# A minibinder at the helical face of an Enterococcus DUF4130 protein

The surface covered by the binder is a mostly helical face of a DUF4130 domain-containing protein from Enterococcus, where a hydrophobic patch lies among charged side chains. All structures and changes in binding described here were computed, and none was measured.

Target sequence, possibly a single domain: MVWMKETIDILEYDGTLAGFYTVIDLSFRRHQFPAVVLNPVTTENNLFPPEWIKTDEKKAAKIGRRLREVLTPNNYVFLHDGFNTSLENKETYLLHALHIALDTKDHLQNFIGKPEILALDTAIRALYGEAHQYKGFVRFEYVEDVLFATITPKHYCLPYICPHFAKRYPKEKVMIYDETHQLLACMENGGYRLLENITLPEDQFLQGNDIVGAQWRAFLEGVTIKERINPEAQRNHLPLRFRSQMTEFQ

Starting minibinder, 65 residues: MTPAEKYLEELRRKLEQFKESGDPEDFRRFLQAFRTFYFSIDDDDISDDEKDEMFDLKDEVLRSR

This is the structural model for those sequences.
Amino acid sequence: MVWMKETIDILEYDGTLAGFYTVIDLSFRRHQFPAVVLNPVTTENNLFPPEWIKTDEKKAAKIGRRLREVLTPNNYVFLHDGFNTSLENKETYLLHALHIALDTKDHLQNFIGKPEILALDTAIRALYGEAHQYKGFVRFEYVEDVLFATITPKHYCLPYICPHFAKRYPKEKVMIYDETHQLLACMENGGYRLLENITLPEDQFLQGNDIVGAQWRAFLEGVTIKERINPEAQRNHLPLRFRSQMTEFQ
Amino acid sequence: MTPAEKYLEELRRKLEQFKESGDPEDFRRFLQAFRTFYFSIDDDDISDDEKDEMFDLKDEVLRSR
């Protein structure tokens, strides 16, 4: 259970996957599980000052590659879907689930007798349910020549929605803004791209003041052409950003 | 000795120890050492051939169970 010695480590990171991979690298180097891992989306009342973990892109790339090398496809997807949930303390549960996944080729879903796996599996099902609801109920309106919608999901579900709308509106420029996660999906020609750390004004202020949208449309046209090289990545449940990384492997 | 050579020597030793003892605890010690070494070592400190040997040793420990 406890990896090394009992210490109270409270870590904080930027909430990104690369930041979490940096935490994973650190946990192996220290031979211990952190007691708490804080991200910017969760509200915390903390009696001890957290140690800030700066994202190290080189270590994150290492961890991401090595996880793909040693995990089964099912368990790799389970852990990444778990990261995309809004489960409180998901980082600690994911670290424990990772160690289970390193010991077995069985599906993590078969270990629901363990509280961390049950919590993650339940949250992942809620993520899928939320994504399914948005596929049926996203309201678009035109902002100039772009079909635009805003959503406020609990889970990081936008990557699970995008393939549906990219295929439904292949001749349109489509944007969905996730206000909860400051995440913008931009869709064109059957493909999509996700942009992080985007702040947009409220919908009522976008009409007639769309300077940002014009810049995004020009940028998206260039990026969309380059990123639609490998349609086989569309069969995976991974976001297009992860699928683009995977298509770089021959 | 390089870090990768030290890790490989330690893994070979733990594999031999498990093969001699048959003790499930020695099996777990090998797997823990494997994970620690594989996830903590930087790319600049290990070659592809050395990674291949690490996985060959893991495959052998699994077959020895």

The patch comprises target F28, I63, L67, V70 and L102, bordered by basic R29, K58, K59, K62, R65 and R66 and acidic D25, E69 and D103. The binder met it with helix 2, the following loop and helix 3. Each step applied replacements to the binder and was compared with the current lead, initially the starting design.

## Helix 2 and the hydrophobic patch

Step 1 was R35E+D42I. R35 in helix 2 had rested against target L102 and formed a salt bridge with D103, while D42 in the loop had paired with target R29, K59 and K62. The replacements were predicted to destabilize the complex severely, and no reliable arrangement emerged. Placing an acid near target D103 and removing one from the basic border could each have contributed.

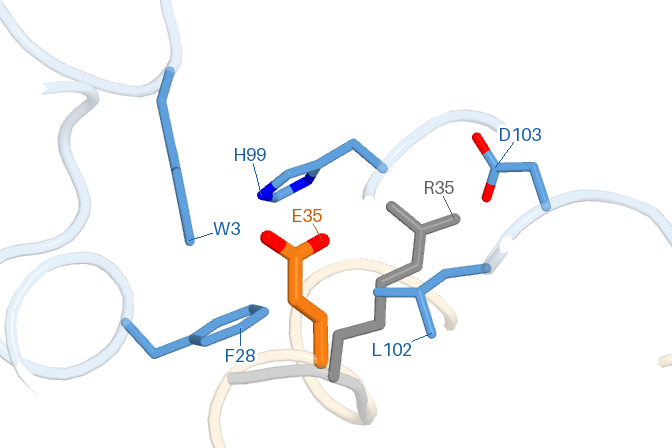
R35E overlaid on the earlier pose near target L102 and D103, with the old side chain gray, the new one orange and target residues blue. Each close-up shows one of several predicted models, with close polar atoms joined by dashes; the discussion ignores those that don't recur across predictions.

Step 2 made F39L+K58R+L62F. F39 had lain against target F28, I63, R66, L67, V70 and L102, whereas binder K58 and L62 in helix 3 had no persistent partners. A boost in binding was predicted, and this variant became the current lead. L39 kept those neighbors except V70, which R58 now grazed, and binder S40 gained contact with target F28 and a backbone hydrogen bond to K62. The smaller leucine may have let the helix settle more closely, although its effect was not isolated.

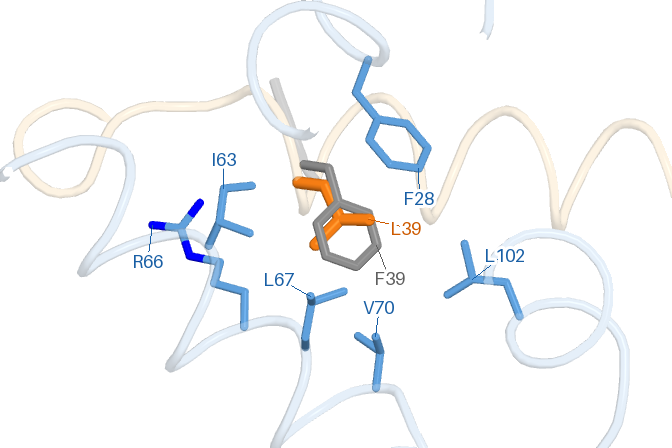
F39L among target F28, I63, R66, L67, V70 and L102.

In step 3, F34L+L39R altered a residue that only brushed target V70 and another seated in the patch. Predicted binding diminished sharply, leaving the pose uncertain. Arginine at 39 probably carried a heavy cost, since a charge is hard to bury among nonpolar side chains.

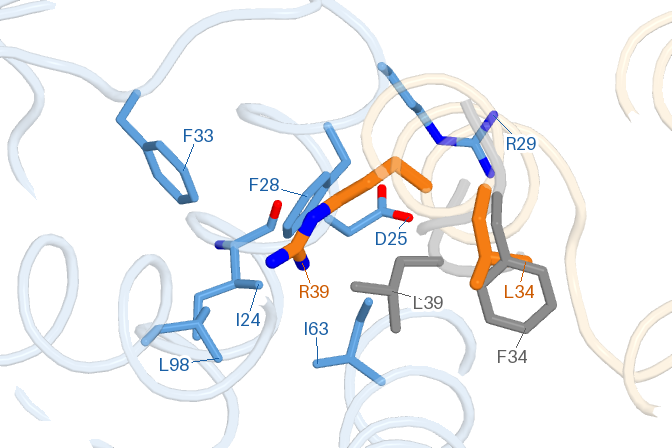
L39R and F34L overlaid on the earlier pose, with target D25, F28, R29 and I63.

Step 4 combined R35E+I41V+R58L. Besides the R35 contacts with target L102 and D103, it involved loop residue I41, hydrogen-bonded through its backbone to target R66, and R58, at the fringe of target V70. The complex was predicted to be greatly destabilized and could not be modelled with confidence. Glutamate at 35 was shared with step 1, suggesting repulsion from target D103 without proving it.

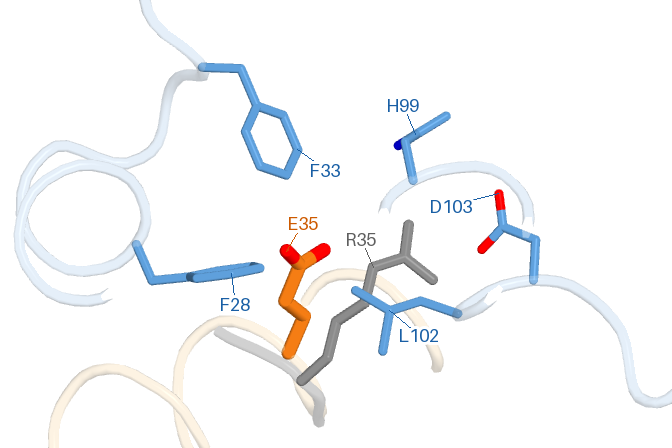
R35E overlaid on the earlier pose beside target H99, L102 and D103.

## The end of helix 2 and the basic border

Step 5 introduced S40W+D42E. S40 had touched target F28 and R29, with backbone hydrogen bonds to R29 and K62, and D42 had paired with target R29 and K59. The pair was predicted to diminish binding. W40 retained its packing but lost the bond to R29, E42 switched to target K62, and binder D44 lost its salt bridge to target K58. The larger side chains seem to have disturbed this polar network, despite new contacts from helix 3.

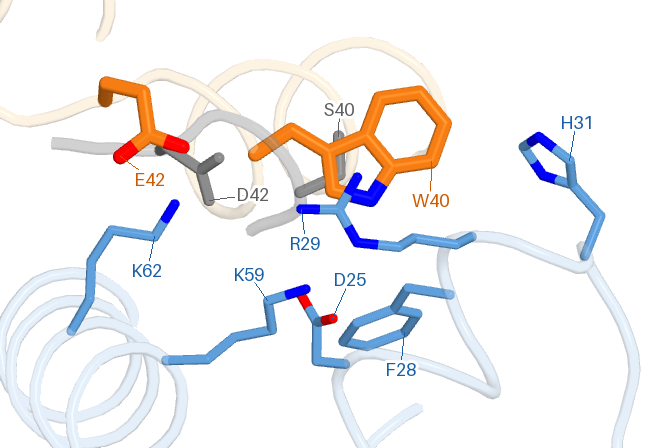
S40W and D42E near target F28, R29, K59 and K62.

Y38W+D43Q followed in step 6. Y38 had lain against target R66 and V70 and hydrogen-bonded to E69, while D43 had formed salt bridges with target R65 and R66. A large destabilization of the complex was predicted, with no dependable pose. The indole may have been too bulky, and a neutral amide could not supply the charge pairing of aspartate.

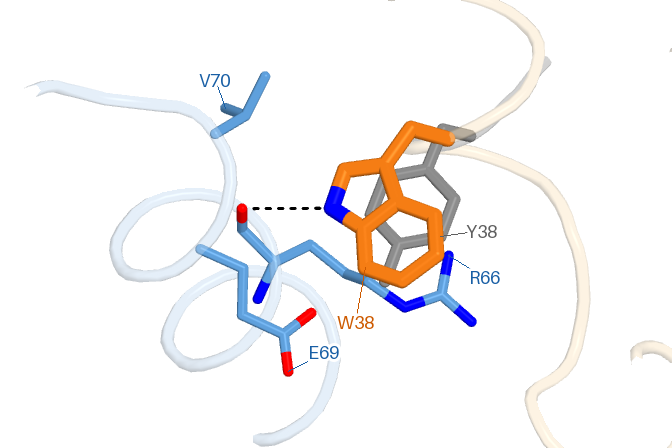
Y38W beside target R66, E69 and V70.

Step 7, Y38L+L39I, replaced the ring over target R66 and V70 and the leucine in the patch. This was predicted to destabilize the complex. L38 stayed against R66 and V70 without the hydrogen bond to E69, and I39 kept F28 and I63 but lost R66, L67 and L102. Isoleucine branches closer to the backbone and apparently filled the patch less completely.

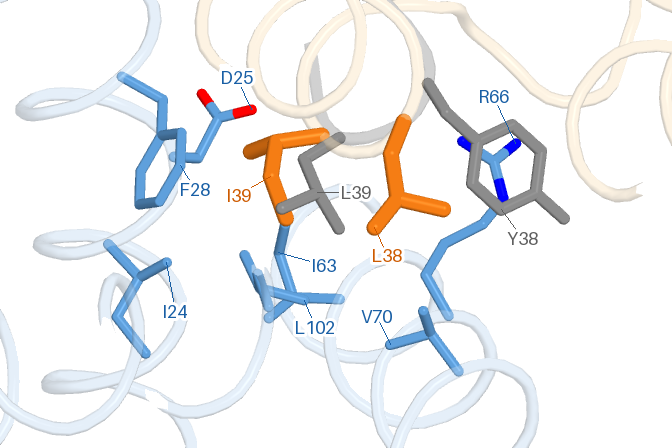
L39I and Y38L with target F28, I63, R66, V70 and L102.

Step 8 tested R35N+L39I+I41F, at positions that had contacted target L102 and D103, the patch, and target R66, respectively. Predicted binding was essentially unchanged, and the current lead stayed. I39 packed only against target F28, while N35 kept L102 and F41 kept the backbone bond to R66. New contacts from binder T36 to target M1 and W3, and from binder K51 to target E69, may have offset the reduced packing.

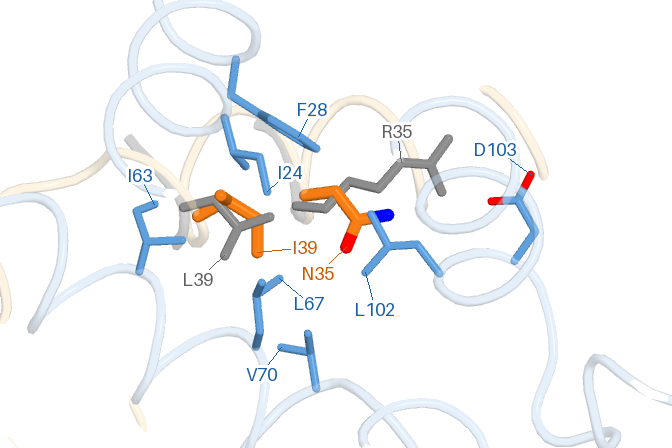
L39I and R35N near target F28, I63, L102 and D103.

In step 9, T36I+L39W changed the helix 2 residue against target H31 together with the leucine in the patch. The variant was predicted to diminish binding. I36 still met H31 and W39 reached target V70, but the binder shifted, W39 lacked contact with L102, and binder S40 lost its packing against target F28 and R29. Tryptophan was probably too large to fit without moving the helix.

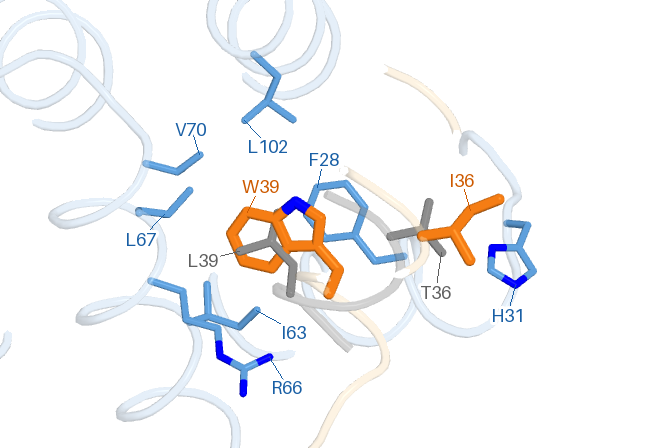
L39W and T36I with target F28, H31, I63, L67 and V70.

Step 10 made I41L+D42E in the loop, where I41 had bonded to target R66 and D42 had paired with R29 and K59. Destabilization of the complex was predicted. L41 added a backbone bond to target K62, but E42 kept only K59, and binder S40 lost its contact with target F28 and bond to K62. As in step 5, glutamate preserved the charge but not the pairing, suggesting that side-chain length mattered.

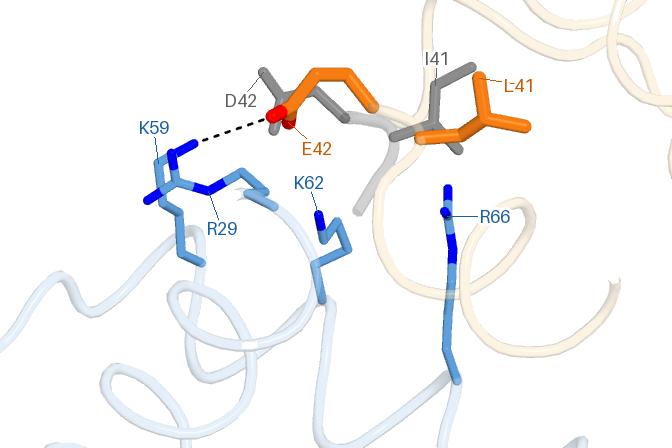
D42E and I41L near target R29, K59, K62 and R66.

## The rim around target V70, L102 and D103

Step 11 was F34I+R35F. F34 had skimmed target V70, and R35 had engaged L102 and D103. The replacements were predicted to leave binding about the same and were not retained. I34 had no lasting partner, while F35 lay against target V70 and L102. Nonpolar packing may have compensated for the missing salt bridge to D103, which was evidently dispensable in the model.

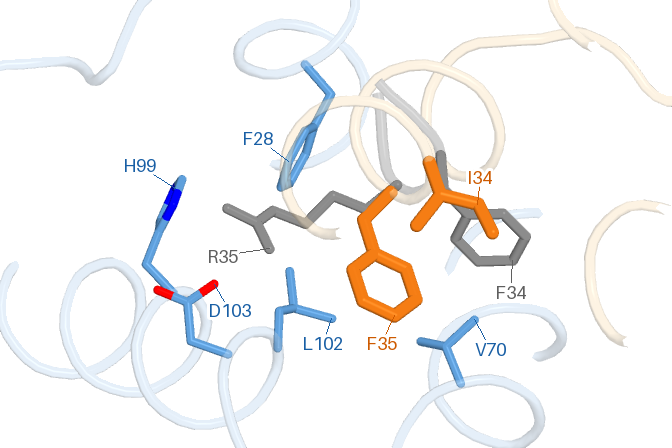
R35F and F34I near target V70, L102 and D103.

R35Y+D42T, in step 12, replaced the arginine at target L102 and D103 and the aspartate at target R29 and K59. These changes were predicted to diminish binding. Y35 touched target V70 and L102 and hydrogen-bonded to the L102 backbone, but T42 merely grazed R66. Because a ring at 35 had been tolerated in step 11, losing the loop's charge was the likelier cause.

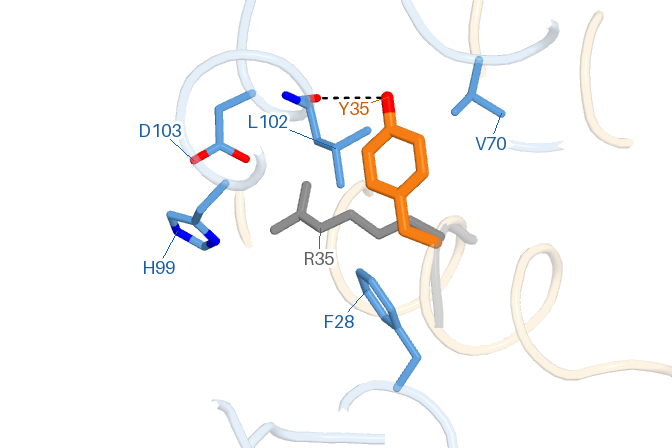
R35Y beside target V70, L102 and D103.

Step 13 applied F34Y+R58M to residues that had only marginal contact with target V70. The complex was predicted to be strongly destabilized, and its geometry was unresolved. The earlier contacts do not explain so large an effect.

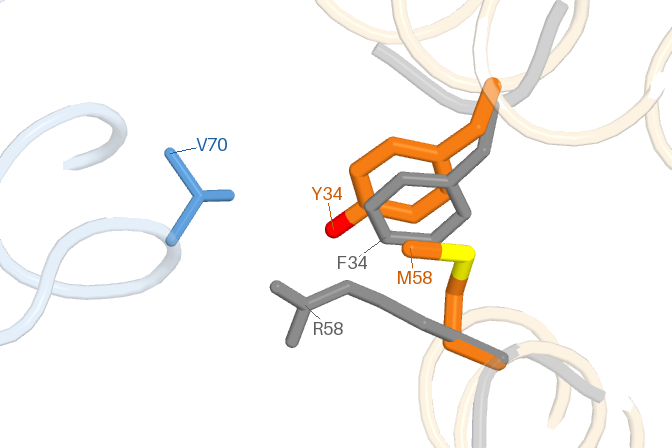
R58M and F34Y overlaid on the earlier pose near target V70.

In step 14, Y38R+D44Y replaced the tyrosine at target R66, E69 and V70 and the loop aspartate paired with target K58. Binding was predicted to diminish greatly, and no trustworthy pose was found. Both replacements made the binder more positive opposite a basic surface, and R38 might have been repelled by target R66.

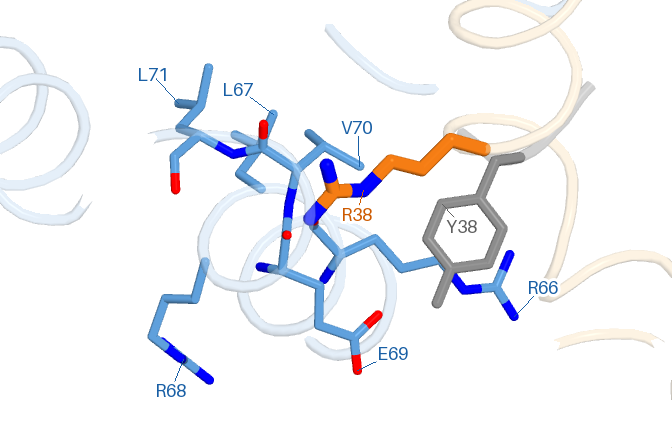
Y38R overlaid on the earlier pose beside target R66, E69 and V70.

Step 15 paired R35N+T36I, where R35 had contacted target L102 and D103 and T36 had touched H31. Together they were predicted to stabilize the complex markedly, giving a new current lead. N35 stayed against L102 and hydrogen-bonded to its backbone, and I36 offered H31 a more hydrophobic surface. A short amide may suit this rim better than a long, flexible arginine. Both replacements had appeared earlier without a net gain, perhaps masked by the accompanying changes at 39.

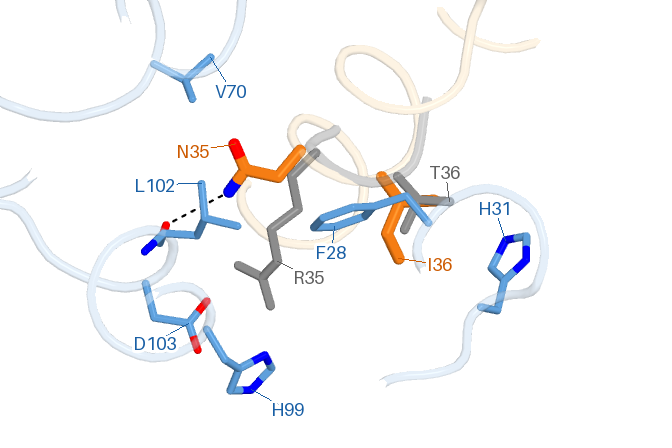
R35N and T36I near target H31, L102 and D103.

## Helices 2 and 3 across the patch

Step 16 made Y38F+F55L. Y38 had met target R66, E69 and V70, and F55 in helix 3 had also rested on V70. The pair was predicted to boost binding and was carried forward. Both new residues kept their packing partners, binder F34 settled against target V70, and the N35 hydrogen bond moved to target D103. The tyrosine's bond to E69 was therefore not required, and trimming these side chains may have eased crowding around V70.

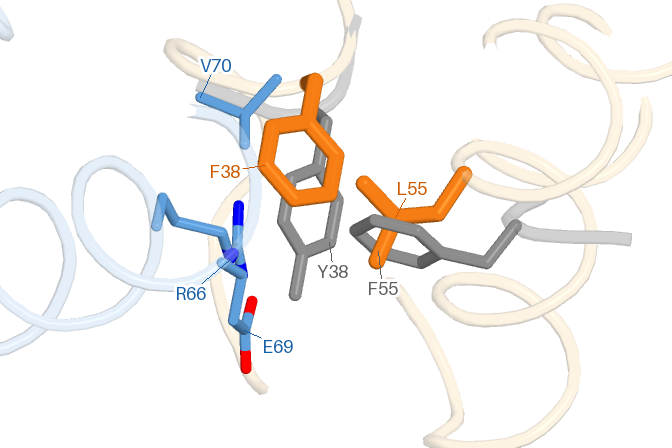
Y38F and F55L beside target R66, E69 and V70.

Step 17, I36V+L39R, altered the isoleucine against target H31 and the leucine against F28, I63, L67 and L102. It was predicted to destabilize the complex substantially. The binder shifted, V36 lost H31, and R39 lay against target F28 and H99 while binder F38 moved onto the patch. This was consistent with arginine avoiding burial, as suspected in step 3.

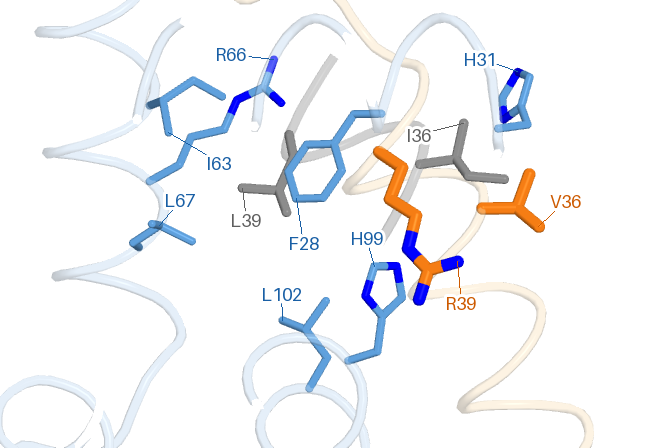
L39R and I36V with target F28, H31, H99 and L102.

Step 18 combined E20A+Q32D+K51H. E20 in helix 1 had no regular partner, Q32 in helix 2 had brushed target V2 and W3, and K51 in helix 3 had paired with target E69 beside the like-charged R66. No appreciable change in binding was predicted, and the current lead stood. H51 hydrogen-bonded to E69, D32 lay near target D103, and binder L55 lost V70. Relief of one repulsion may have balanced the introduction of another.

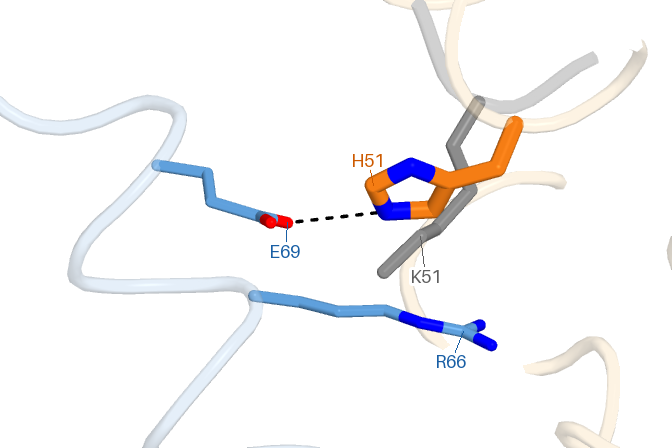
K51H near target R66 and E69.

## The resulting interface

The best design came from step 16 and carried R35N+T36I+Y38F+F39L+F55L+K58R+L62F. It was predicted to bind far better than the starting design, with a confidently modelled interface.

Final sequence: MTPAEKYLEELRRKLEQFKESGDPEDFRRFLQAFNIFFLSIDDDDISDDEKDEMLDLRDEVFRSR

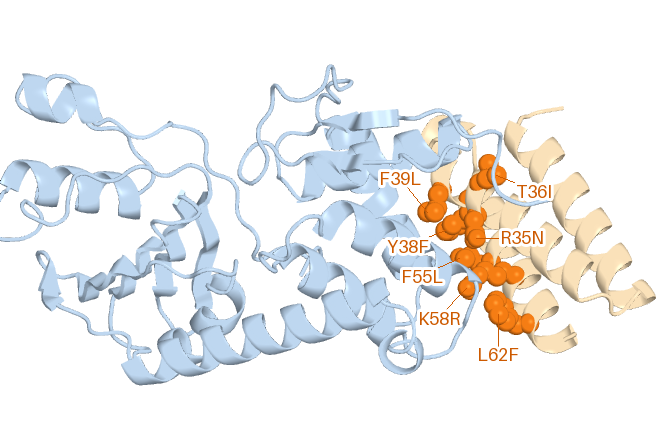
The final complex, with the target pale blue, the binder pale orange and side chains differing from the start shown as orange spheres.

Although no replacement was tested alone, the predictions favored a medium-sized hydrophobic residue, leucine, at binder position 39, against target F28, I63, L67 and L102. Around it they favored phenylalanine at 38 over target R66 and V70, asparagine at 35 beside L102 and D103, isoleucine at 36 against H31, and a small serine at 40. In the final model, binder F34, L55 and R58 covered target V70, and binder F62 lay against target D103, T104 and K105.

The basic border was best matched by aspartates at binder positions 42, 43 and 44, facing target K58, K59, K62, R65 and R66. The predictions disfavored variants that neutralized those acids or lengthened D42, placed glutamate at 35, or put arginine or tryptophan at 38 or 39.